# Nanobody edits at the surface of a Rhodanobacteraceae integrase

The nanobody covered a patch of a Rhodanobacteraceae integrase made up of strands, neighboring loops and a short helical stretch. This surface mixed aromatic and aliphatic side chains with lysine, arginine and asparagine, and the binder met it mainly through its third complementarity-determining loop, CDR3. All structures and binding effects described here, however plausible, were computed rather than measured.

Target sequence: MTLRKPHSGKYLRPASEIALQSEQRLHKSLVRIGNDAAHYLRCFRTAHGRQLALNRVNAGIYVWTEAVWEHAPNRFQTMRKKRYTEHQPRIATLEANAARLYKGNPADYWCFPTLGDLDAFTDWYKAL

Starting nanobody sequence: QVQLQESGGGLVQAGGSLRLSCAASGRTSSIYAMGWFRKAPGKEREFVAAIRWSSGNTYYADSVKGRFAFSRDNAKNTVYLQMNSLKPEDTAVYYCVADLQEIDDPGDEFLWDYWGQGTQVTVSS

This is the structural model for those sequences.
């Protein structure tokens, strides 16, 4: 493993207290993946290998997941922003950091109103 | 982490011009791109224009190419949208947008993280 100095001029802090707490909760619940030098997303995987990426630059709780939109419990129906088909472009940082969420695969984009919503979703997502 | 304030909207006759401004504040040194969307009554939000901060490259929706010009003032963290040859179909609320990460498709409204409150542009016939 190669140790790298932080990119001090490129490191982004989470945009808000709720974004920071979201990152902390996901870090406790999931396995961190992706490049530590990438600062726009914080990426994770479940024990079953499903990927999830937290948007670190948005003040709210914005999260990319594998395509599960149509299987998600009703309580999350109003929280999904967009379903991406495998052909639809999205953000480039997913390619290197959470490839199952990038173009070539369908993915869902979510906005969770509260940390409780994030926790409930994460518990469900982990079980898939 | 970024706040956006639009200005310059108003009422103008068809064929006229307006210049919109958007001032960014907060973590402006991390801005990757800025752009404009618009929302007309009864229509979906529509991409108008974007500029990539590092290169200065500009991108336009087909409906505005040749009529609208996007520019920036790096010293003031401000972007401008010069709108010429305005048509009634340009009537909309115009939103300034910004992002801190690379977007593969500037036309996808859901990929932009920061939005202004909007400024009304009305083009009378």
């Amino acid at each position: 493993m190669t140790l790298r100095k932080p990119h001090s001029g490129k490191y982004l802090r989470p945009a808000s207290e709720i974004a920071l707490q979201s990152e902390q909760r996901l870090h406790k619940s999931l396995v961190r993946i992706g490049n530590d030098a990438a600062h726009y997303l914080r990426c994770f995987r479940t024990a079953h290998g499903r990927q999830l990426a937290l948007n670190r630059v948005n003040a709210g709780i914005y999260v990319w997941t594998e395509a599960v939109w149509e299987h998600a419990p009703n309580r999350f129906q109003t929280m999904r922003k967009k379903r991406y088909t495998e052909h639809q472009p999205r953000i480039a940082t997913l390619e290197a950091n959470a490839a199952r969420l990038y173009k070539g695969n369908p993915a869902d984009y979510w906005c969770f109103p509260t940390l409780g919503d994030l926790d409930a979703f994460t518990d469900w997502y982990k079980a898939l | 982490q970024v706040q956006l304030q639009e200005s310059g909207g108003g009422l103008v006759q068809a064929g006229g011009s307006l210049r919109l401004s958007c001032a960014a504040s907060g973590r402006t040194s991390s801005i990757y791109a800025m752009g404009w969307f618009r929302k007309a009554p009864g229509k979906e939000r529509e991409f108008v224009a974007a500029i990539r901060w590092s290169s200065g490259n500009t991108y336009y929706a087909d409906s505005v190419k040749g009529r609208f010009a996007f520019s920036r003032d790096n010293a003031k963290n401000t972007v401008y949208l010069q709108m010429n040859s305005l048509k009634p179909e340009d009537t909309a609320v115009y939103y300034c947008v910004a992002d801190l990460q690379e977007i593969d498709d500037p036309g996808d409204e859901f990929l932009w993280d920061y939005w202004g409150q909007g400024t009304q542009v009305t083009v009378s016939s």

Residues were numbered sequentially along each chain, without an antibody numbering scheme. Each round made one edit to the best design so far and was judged against that design.

## CDR3 at the target's Tyr40 and strand face

Round 1 made the edit L100I in CDR3, where binder Leu100 only grazed target Tyr40. The result was a large predicted loss of binding, and leucine stayed. The variant could not be placed on the target with confidence, so no contacts were available to explain why moving a side-chain branch mattered so much.

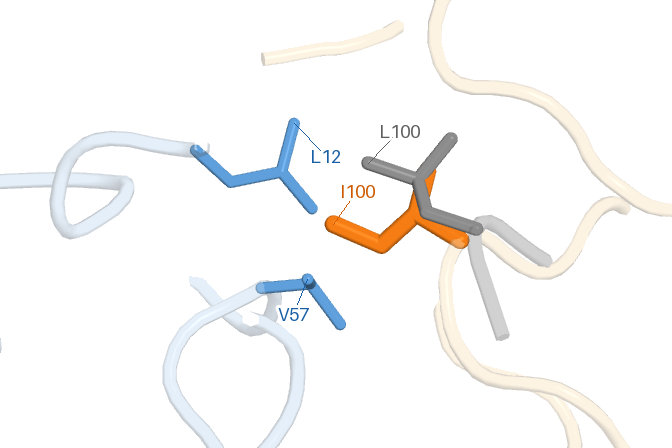
L100I is overlaid on the earlier pose, with the old side chain in gray, the new one in orange, and target Leu12 and Val57 in blue. Dashes in these pictures mark polar contacts in a single prediction; the text counts only contacts that most of the models share.

In round 2, L100K replaced the same leucine beside target Tyr40 with a long, positively charged side chain. The calculation strongly disfavored it, and it was dropped. No reliable complex emerged. A charge may have been hard to accommodate near the target's Tyr40 and Val57, although that would not account for the isoleucine result.

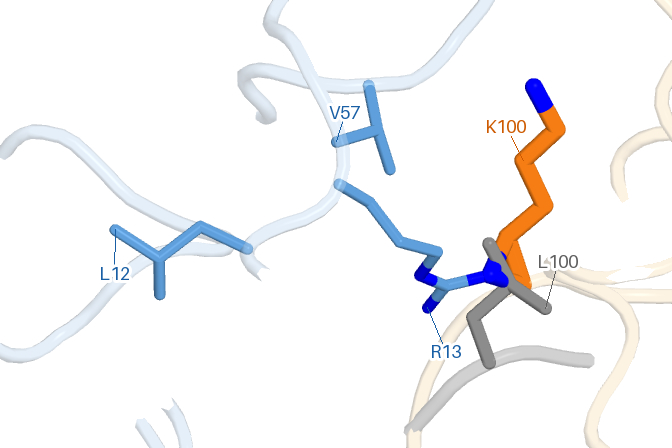
L100K is shown with target Leu12, Arg13 and Val57.

Round 3 tested F110W at binder Phe110, whose ring lay against the target's strand residues Lys81 and Lys82. The edit was predicted to diminish binding sharply and was not kept. The binding mode became uncertain. Lysine side chains offer a hydrocarbon surface for a ring to rest on, and this one may have had room for phenyl but not the larger indole.

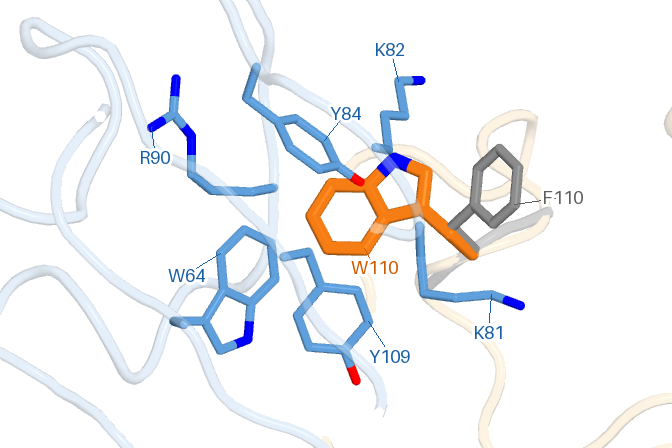
F110W is overlaid on the earlier pose near target Trp64, Lys81, Lys82 and Tyr84.

Nearby, binder Asp108 rested against target Lys82 and Tyr84, forming a salt bridge with the first and a hydrogen bond with the second. Its replacement in round 4, D108Y, brought a large predicted loss, so the starting design stood. No dependable pose was found. Tyrosine probably gave up the charge pairing while adding bulk where a compact carboxylate had fitted.

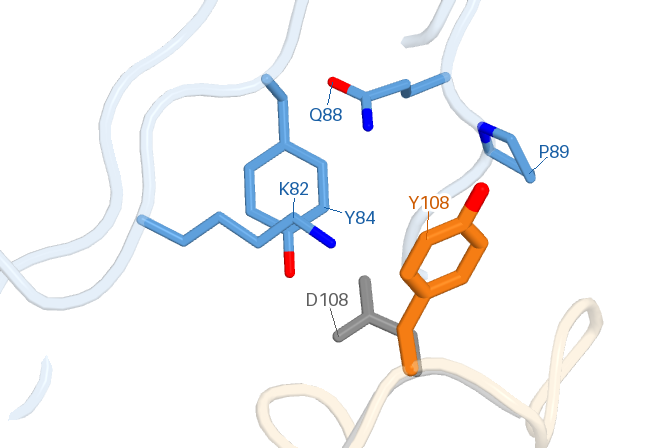
D108Y is overlaid on the earlier pose beside target Lys82, Tyr84 and Pro89.

## The end of CDR3 at the target's Asn55 and Val57

Round 5, Y114F, removed the hydroxyl from binder Tyr114, a residue that had hydrogen-bonded to the backbone of target Val57. This was predicted to boost binding, and the variant became the best design so far. Phe114 made nonpolar contact with Val57 in place of the hydrogen bond. A hydroxyl must shed water to enter an interface, so a plain ring against the valine may have been the better trade.

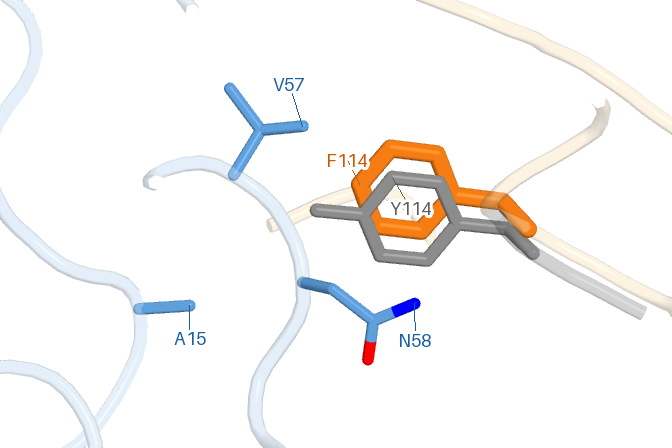
Y114F is shown with target Ala15, Val57 and Asn58.

Binder Asp113 hydrogen-bonded to target Asn55 and leaned on Val57, and round 6 exchanged it for its neutral amide, D113N. A predicted loss followed, and aspartate was retained. Asn113 kept both interactions, but binder Leu100 and Phe114 lost contact with target Val57, and binder Leu111 shifted from target Tyr84 to Ile91. The carboxylate may therefore have helped to seat the loop as a whole.

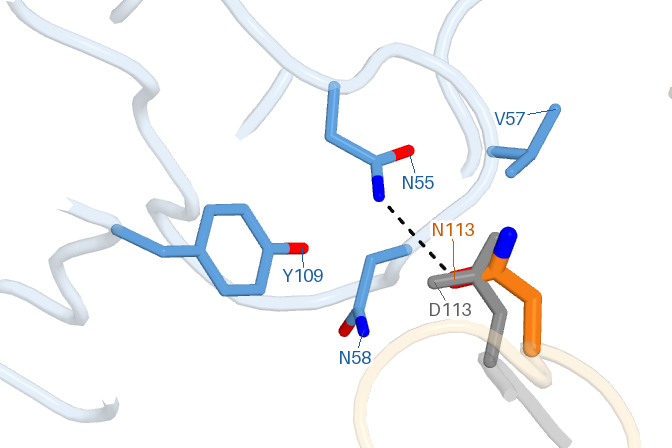
D113N is shown among target Asn55, Val57, Asn58 and Tyr109.

In round 7, D113R put a long cationic side chain in place of the same aspartate, next to target Asn55 and Val57. It was heavily disfavored by the calculation and discarded. The variant had no trustworthy pose. Both the added length and the reversed charge plausibly conflicted with a site that had held a short hydrogen-bond acceptor.

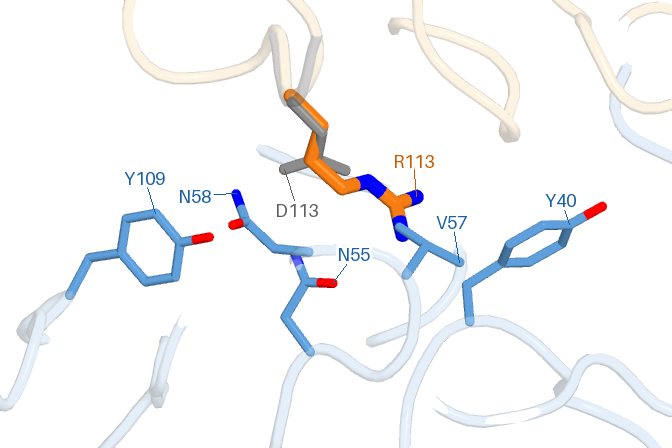
D113R is overlaid on the earlier pose near target Tyr40, Asn55, Val57 and Asn58.

## Contacts along CDR3 and at the CDR1 edge

Round 8 introduced D104H. Binder Asp104 lay along the target loop of Pro89, Arg90 and Ile91, with a main-chain hydrogen bond to Arg90 and a further bond to Tyr102. Histidine was predicted to diminish binding greatly and was not carried forward. The complex could not be modelled with confidence. A largely neutral ring was probably a poor substitute for a carboxylate near the target's basic side chains.

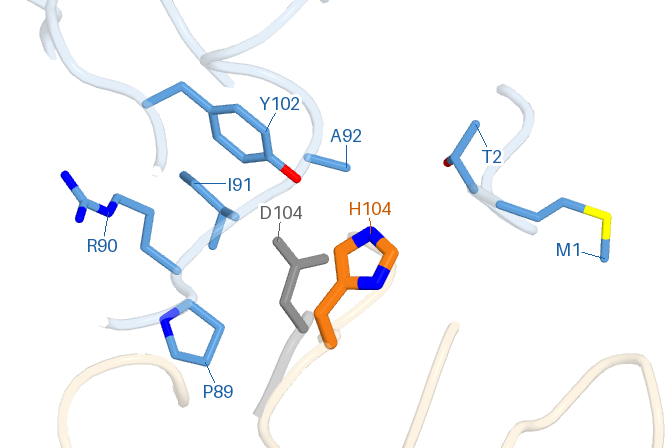
D104H is overlaid on the earlier pose with target Pro89, Arg90, Ile91 and Tyr102.

In CDR1, binder Tyr32 made only glancing contact with target Arg4, and round 9 applied Y32K there. The predicted loss was large, and tyrosine remained. No convincing pose was obtained, and so slight an original contact did not explain the result. Repulsion from the target's basic amino-terminal segment was one possibility, and lost support for the binder's own loops was another.

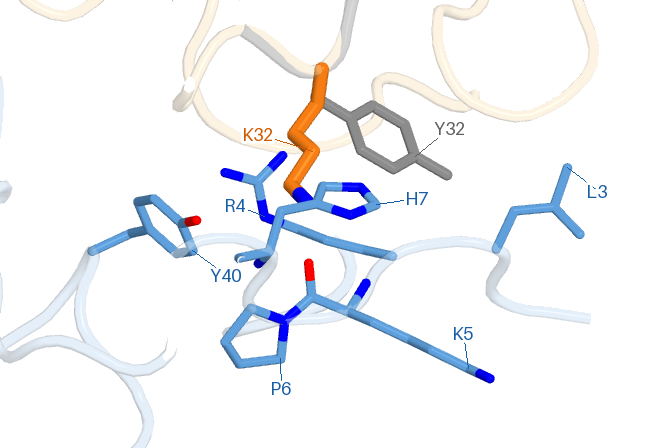
Y32K is overlaid on the earlier pose near target Arg4, Lys5, Pro6 and Tyr40.

Round 10 returned to binder Asp113, the partner of target Asn55 and Val57, with D113K. The calculation strongly disfavored lysine, which was set aside. As with arginine, the binder's placement became uncertain. Both cations fared worse than asparagine, suggesting that a long, positive side chain cost more here than simple removal of the charge.

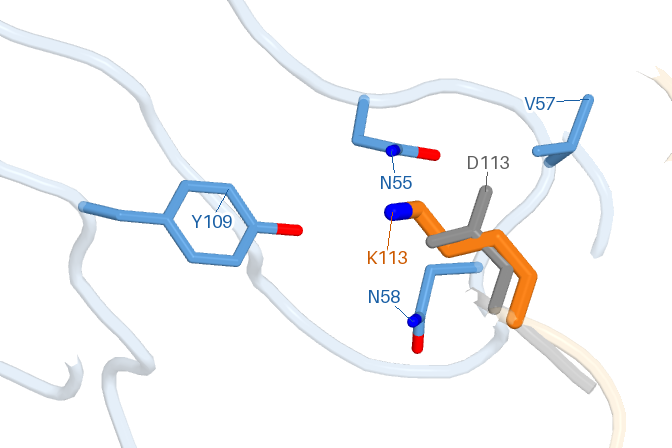
D113K is shown with target Asn55, Val57, Asn58 and Tyr109.

The edit in round 11, L111W, enlarged binder Leu111, which nestled among target Trp64, Tyr84 and Arg90. It produced a large predicted loss and was rejected. No new contacts could be assigned reliably. The hollow between these bulky target residues was probably too tight for a rigid indole.

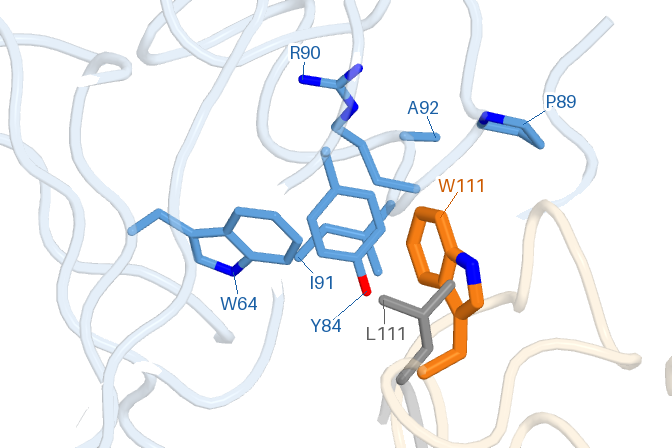
L111W is overlaid on the earlier pose among target Trp64, Tyr84, Arg90 and Ile91.

## The target's Val57 region and the hollow at Trp64

Round 12 made the L100I edit again, now in the design carrying Phe114. Here binder Leu100 sat against target Tyr40 and Val57, and its backbone hydrogen-bonded to Tyr40. This time the edit gave a predicted gain and entered the best design so far.

Ile100 still touched both residues but lacked the hydrogen bond, and its neighbors rearranged. Binder Gln101 left target Ile91 and Thr93 to bond with Asn55, and binder Glu102 gained a main-chain bond with target Ala92. Farther off, binder Gln1 moved its hydrogen bond from the backbone of target Arg13 to that of Ala15. Isoleucine branches close to the backbone and may have steered the loop into this arrangement. Only Y114F distinguished this variant from that of round 1, so the effect appeared to depend on position 114, perhaps because both residues met target Val57.

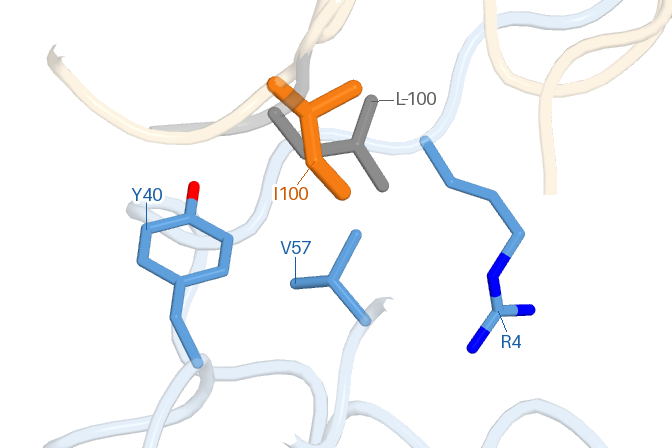
L100I is shown with target Arg4, Tyr40 and Val57.

Binder Asp113 now hydrogen-bonded to target Asn58 as well as Asn55, while still touching Val57. Round 13 shortened it with D113S, which was predicted to diminish binding and was not adopted. Ser113 held only the bond to Asn58, and binder Gln101 lost target Asn55 while regaining Ile91. Serine seemed too short to bridge the asparagines, and like every other replacement here it lacked the negative charge.

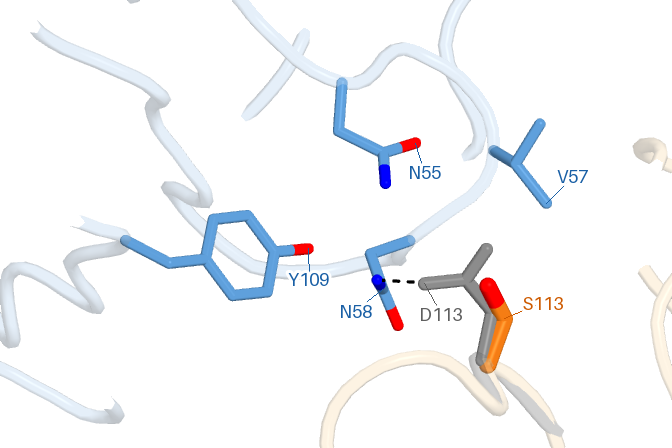
D113S is shown beside target Asn55, Val57 and Asn58.

In round 14, L111E placed an acid where binder Leu111 contacted target Trp64, Tyr84 and Arg90. The calculation disfavored it by a wide margin, and leucine was kept. The variant found no well-defined pose. Despite the nearby arginine, burying a carboxylate between aromatic rings was probably costly. Together with the tryptophan result, this pointed to a site selective for both size and nonpolar character.

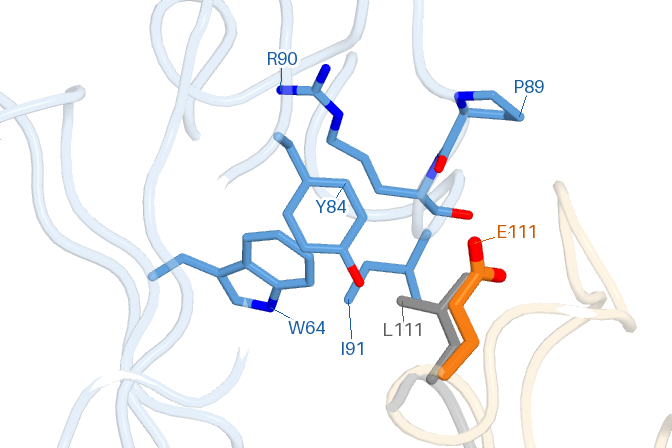
L111E is overlaid on the earlier pose among target Trp64, Tyr84 and Arg90.

## The front of CDR3, between the target's Ala92 and Tyr40

Round 15, E102D, trimmed a methylene from binder Glu102, which rested on target Ala92 and shared a main-chain hydrogen bond with it. A large predicted loss resulted, and glutamate stayed. Asp102 merely brushed target Ile91 and Ala92, the main-chain bond was gone, and binder Gln101 lost its bond to target Asn55. Since the charge was unchanged, side-chain reach or backbone preference was the likely cause.

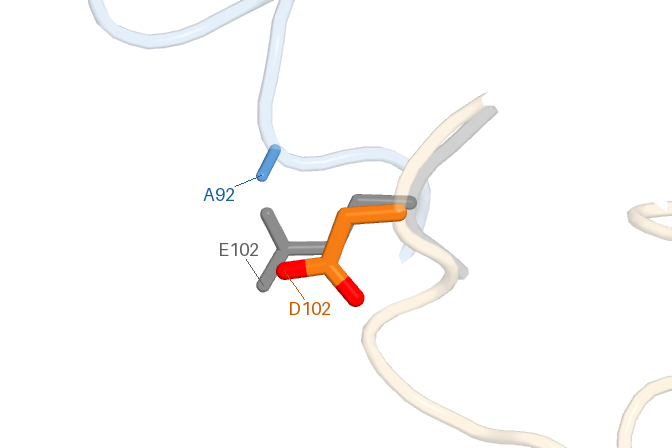
E102D is shown next to target Ala92.

Round 16, D104E, added a methylene to binder Asp104, which lay along target Pro89 through Ala92 and hydrogen-bonded to Arg90 and Tyr102. The calculation favored the edit, and it joined the best design so far. Glu104 preserved those interactions and also formed a salt bridge with target Lys103, pressed against Tyr102 and made an additional hydrogen bond to the Arg90 backbone. Binder Gln101 regained contact with target Ile91. Unlike histidine, glutamate kept the negative charge, and its extra length apparently brought that charge within reach of the lysine.

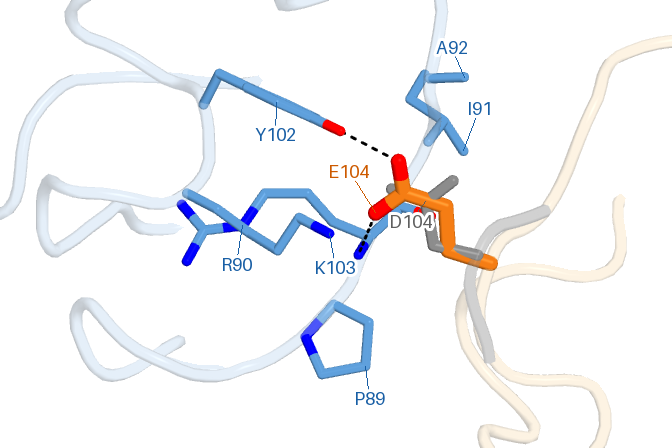
D104E is shown with target Pro89, Arg90, Tyr102 and Lys103.

In round 17, I100L restored leucine where binder Ile100 touched target Tyr40 and Val57. The reversal was predicted to diminish binding, so isoleucine was retained. Leu100 kept both contacts and recovered its backbone bond to Tyr40, but binder Gln101 left target Asn55 and Val57 for Thr93. This mirrored round 12 and suggested that, with Phe114 present, the placement of Gln101 mattered more than the bond to Tyr40.

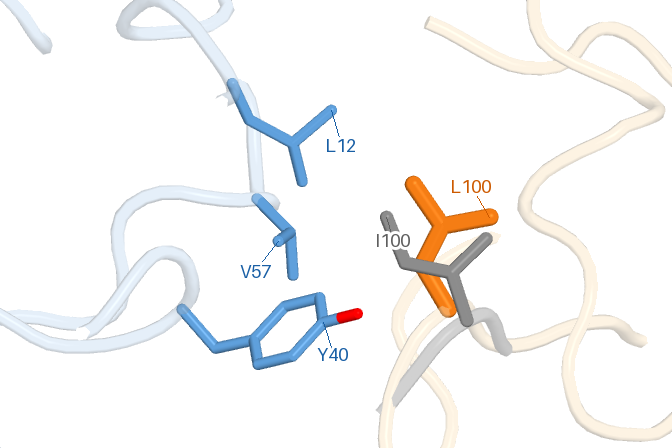
I100L is shown with target Leu12, Tyr40 and Val57.

## The interface as a whole

The best design overall came from round 16 and carried Y114F, L100I and D104E. It showed a large predicted gain in binding over the starting nanobody, and its interface was modelled with confidence.

Final nanobody sequence: QVQLQESGGGLVQAGGSLRLSCAASGRTSSIYAMGWFRKAPGKEREFVAAIRWSSGNTYYADSVKGRFAFSRDNAKNTVYLQMNSLKPEDTAVYYCVADIQEIEDPGDEFLWDFWGQGTQVTVSS

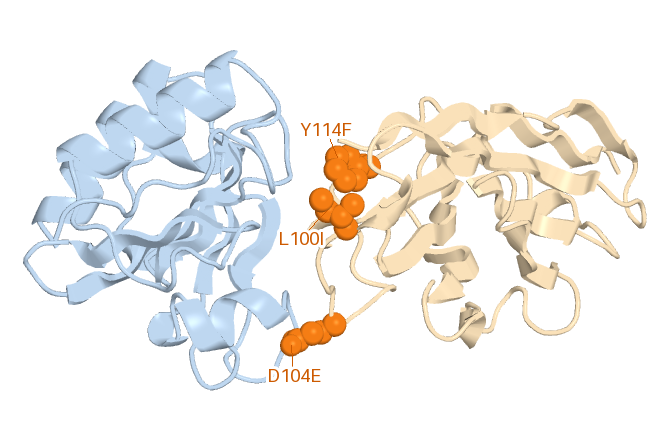
The whole final complex is shown with the target in pale blue, the binder in pale orange, and the side chains changed by L100I, D104E and Y114F as orange spheres.

The predictions favored an interface carried by CDR3, with acidic side chains matched in length to their sites. Binder Glu104 reached target Tyr102 and Lys103, Asp108 paired with target Lys82, Asp113 bridged target Asn55 and Asn58, and Glu102 lay against target Ala92. They also favored moderately sized nonpolar residues: binder Leu111 among target Trp64, Tyr84 and Arg90, Phe110 on target Lys81 and Lys82, and Phe114 on target Val57. Isoleucine was preferred at binder position 100 only once Phe114 was present, and it went with a hydrogen bond from binder Gln101 to target Asn55.

By the same predictions, the binder changes to avoid were positive charge at positions 32, 100 and 113, tryptophan at 110 or 111, an acid at 111, a shorter acid at 102, and removal of the carboxylate at 104, 108 or 113.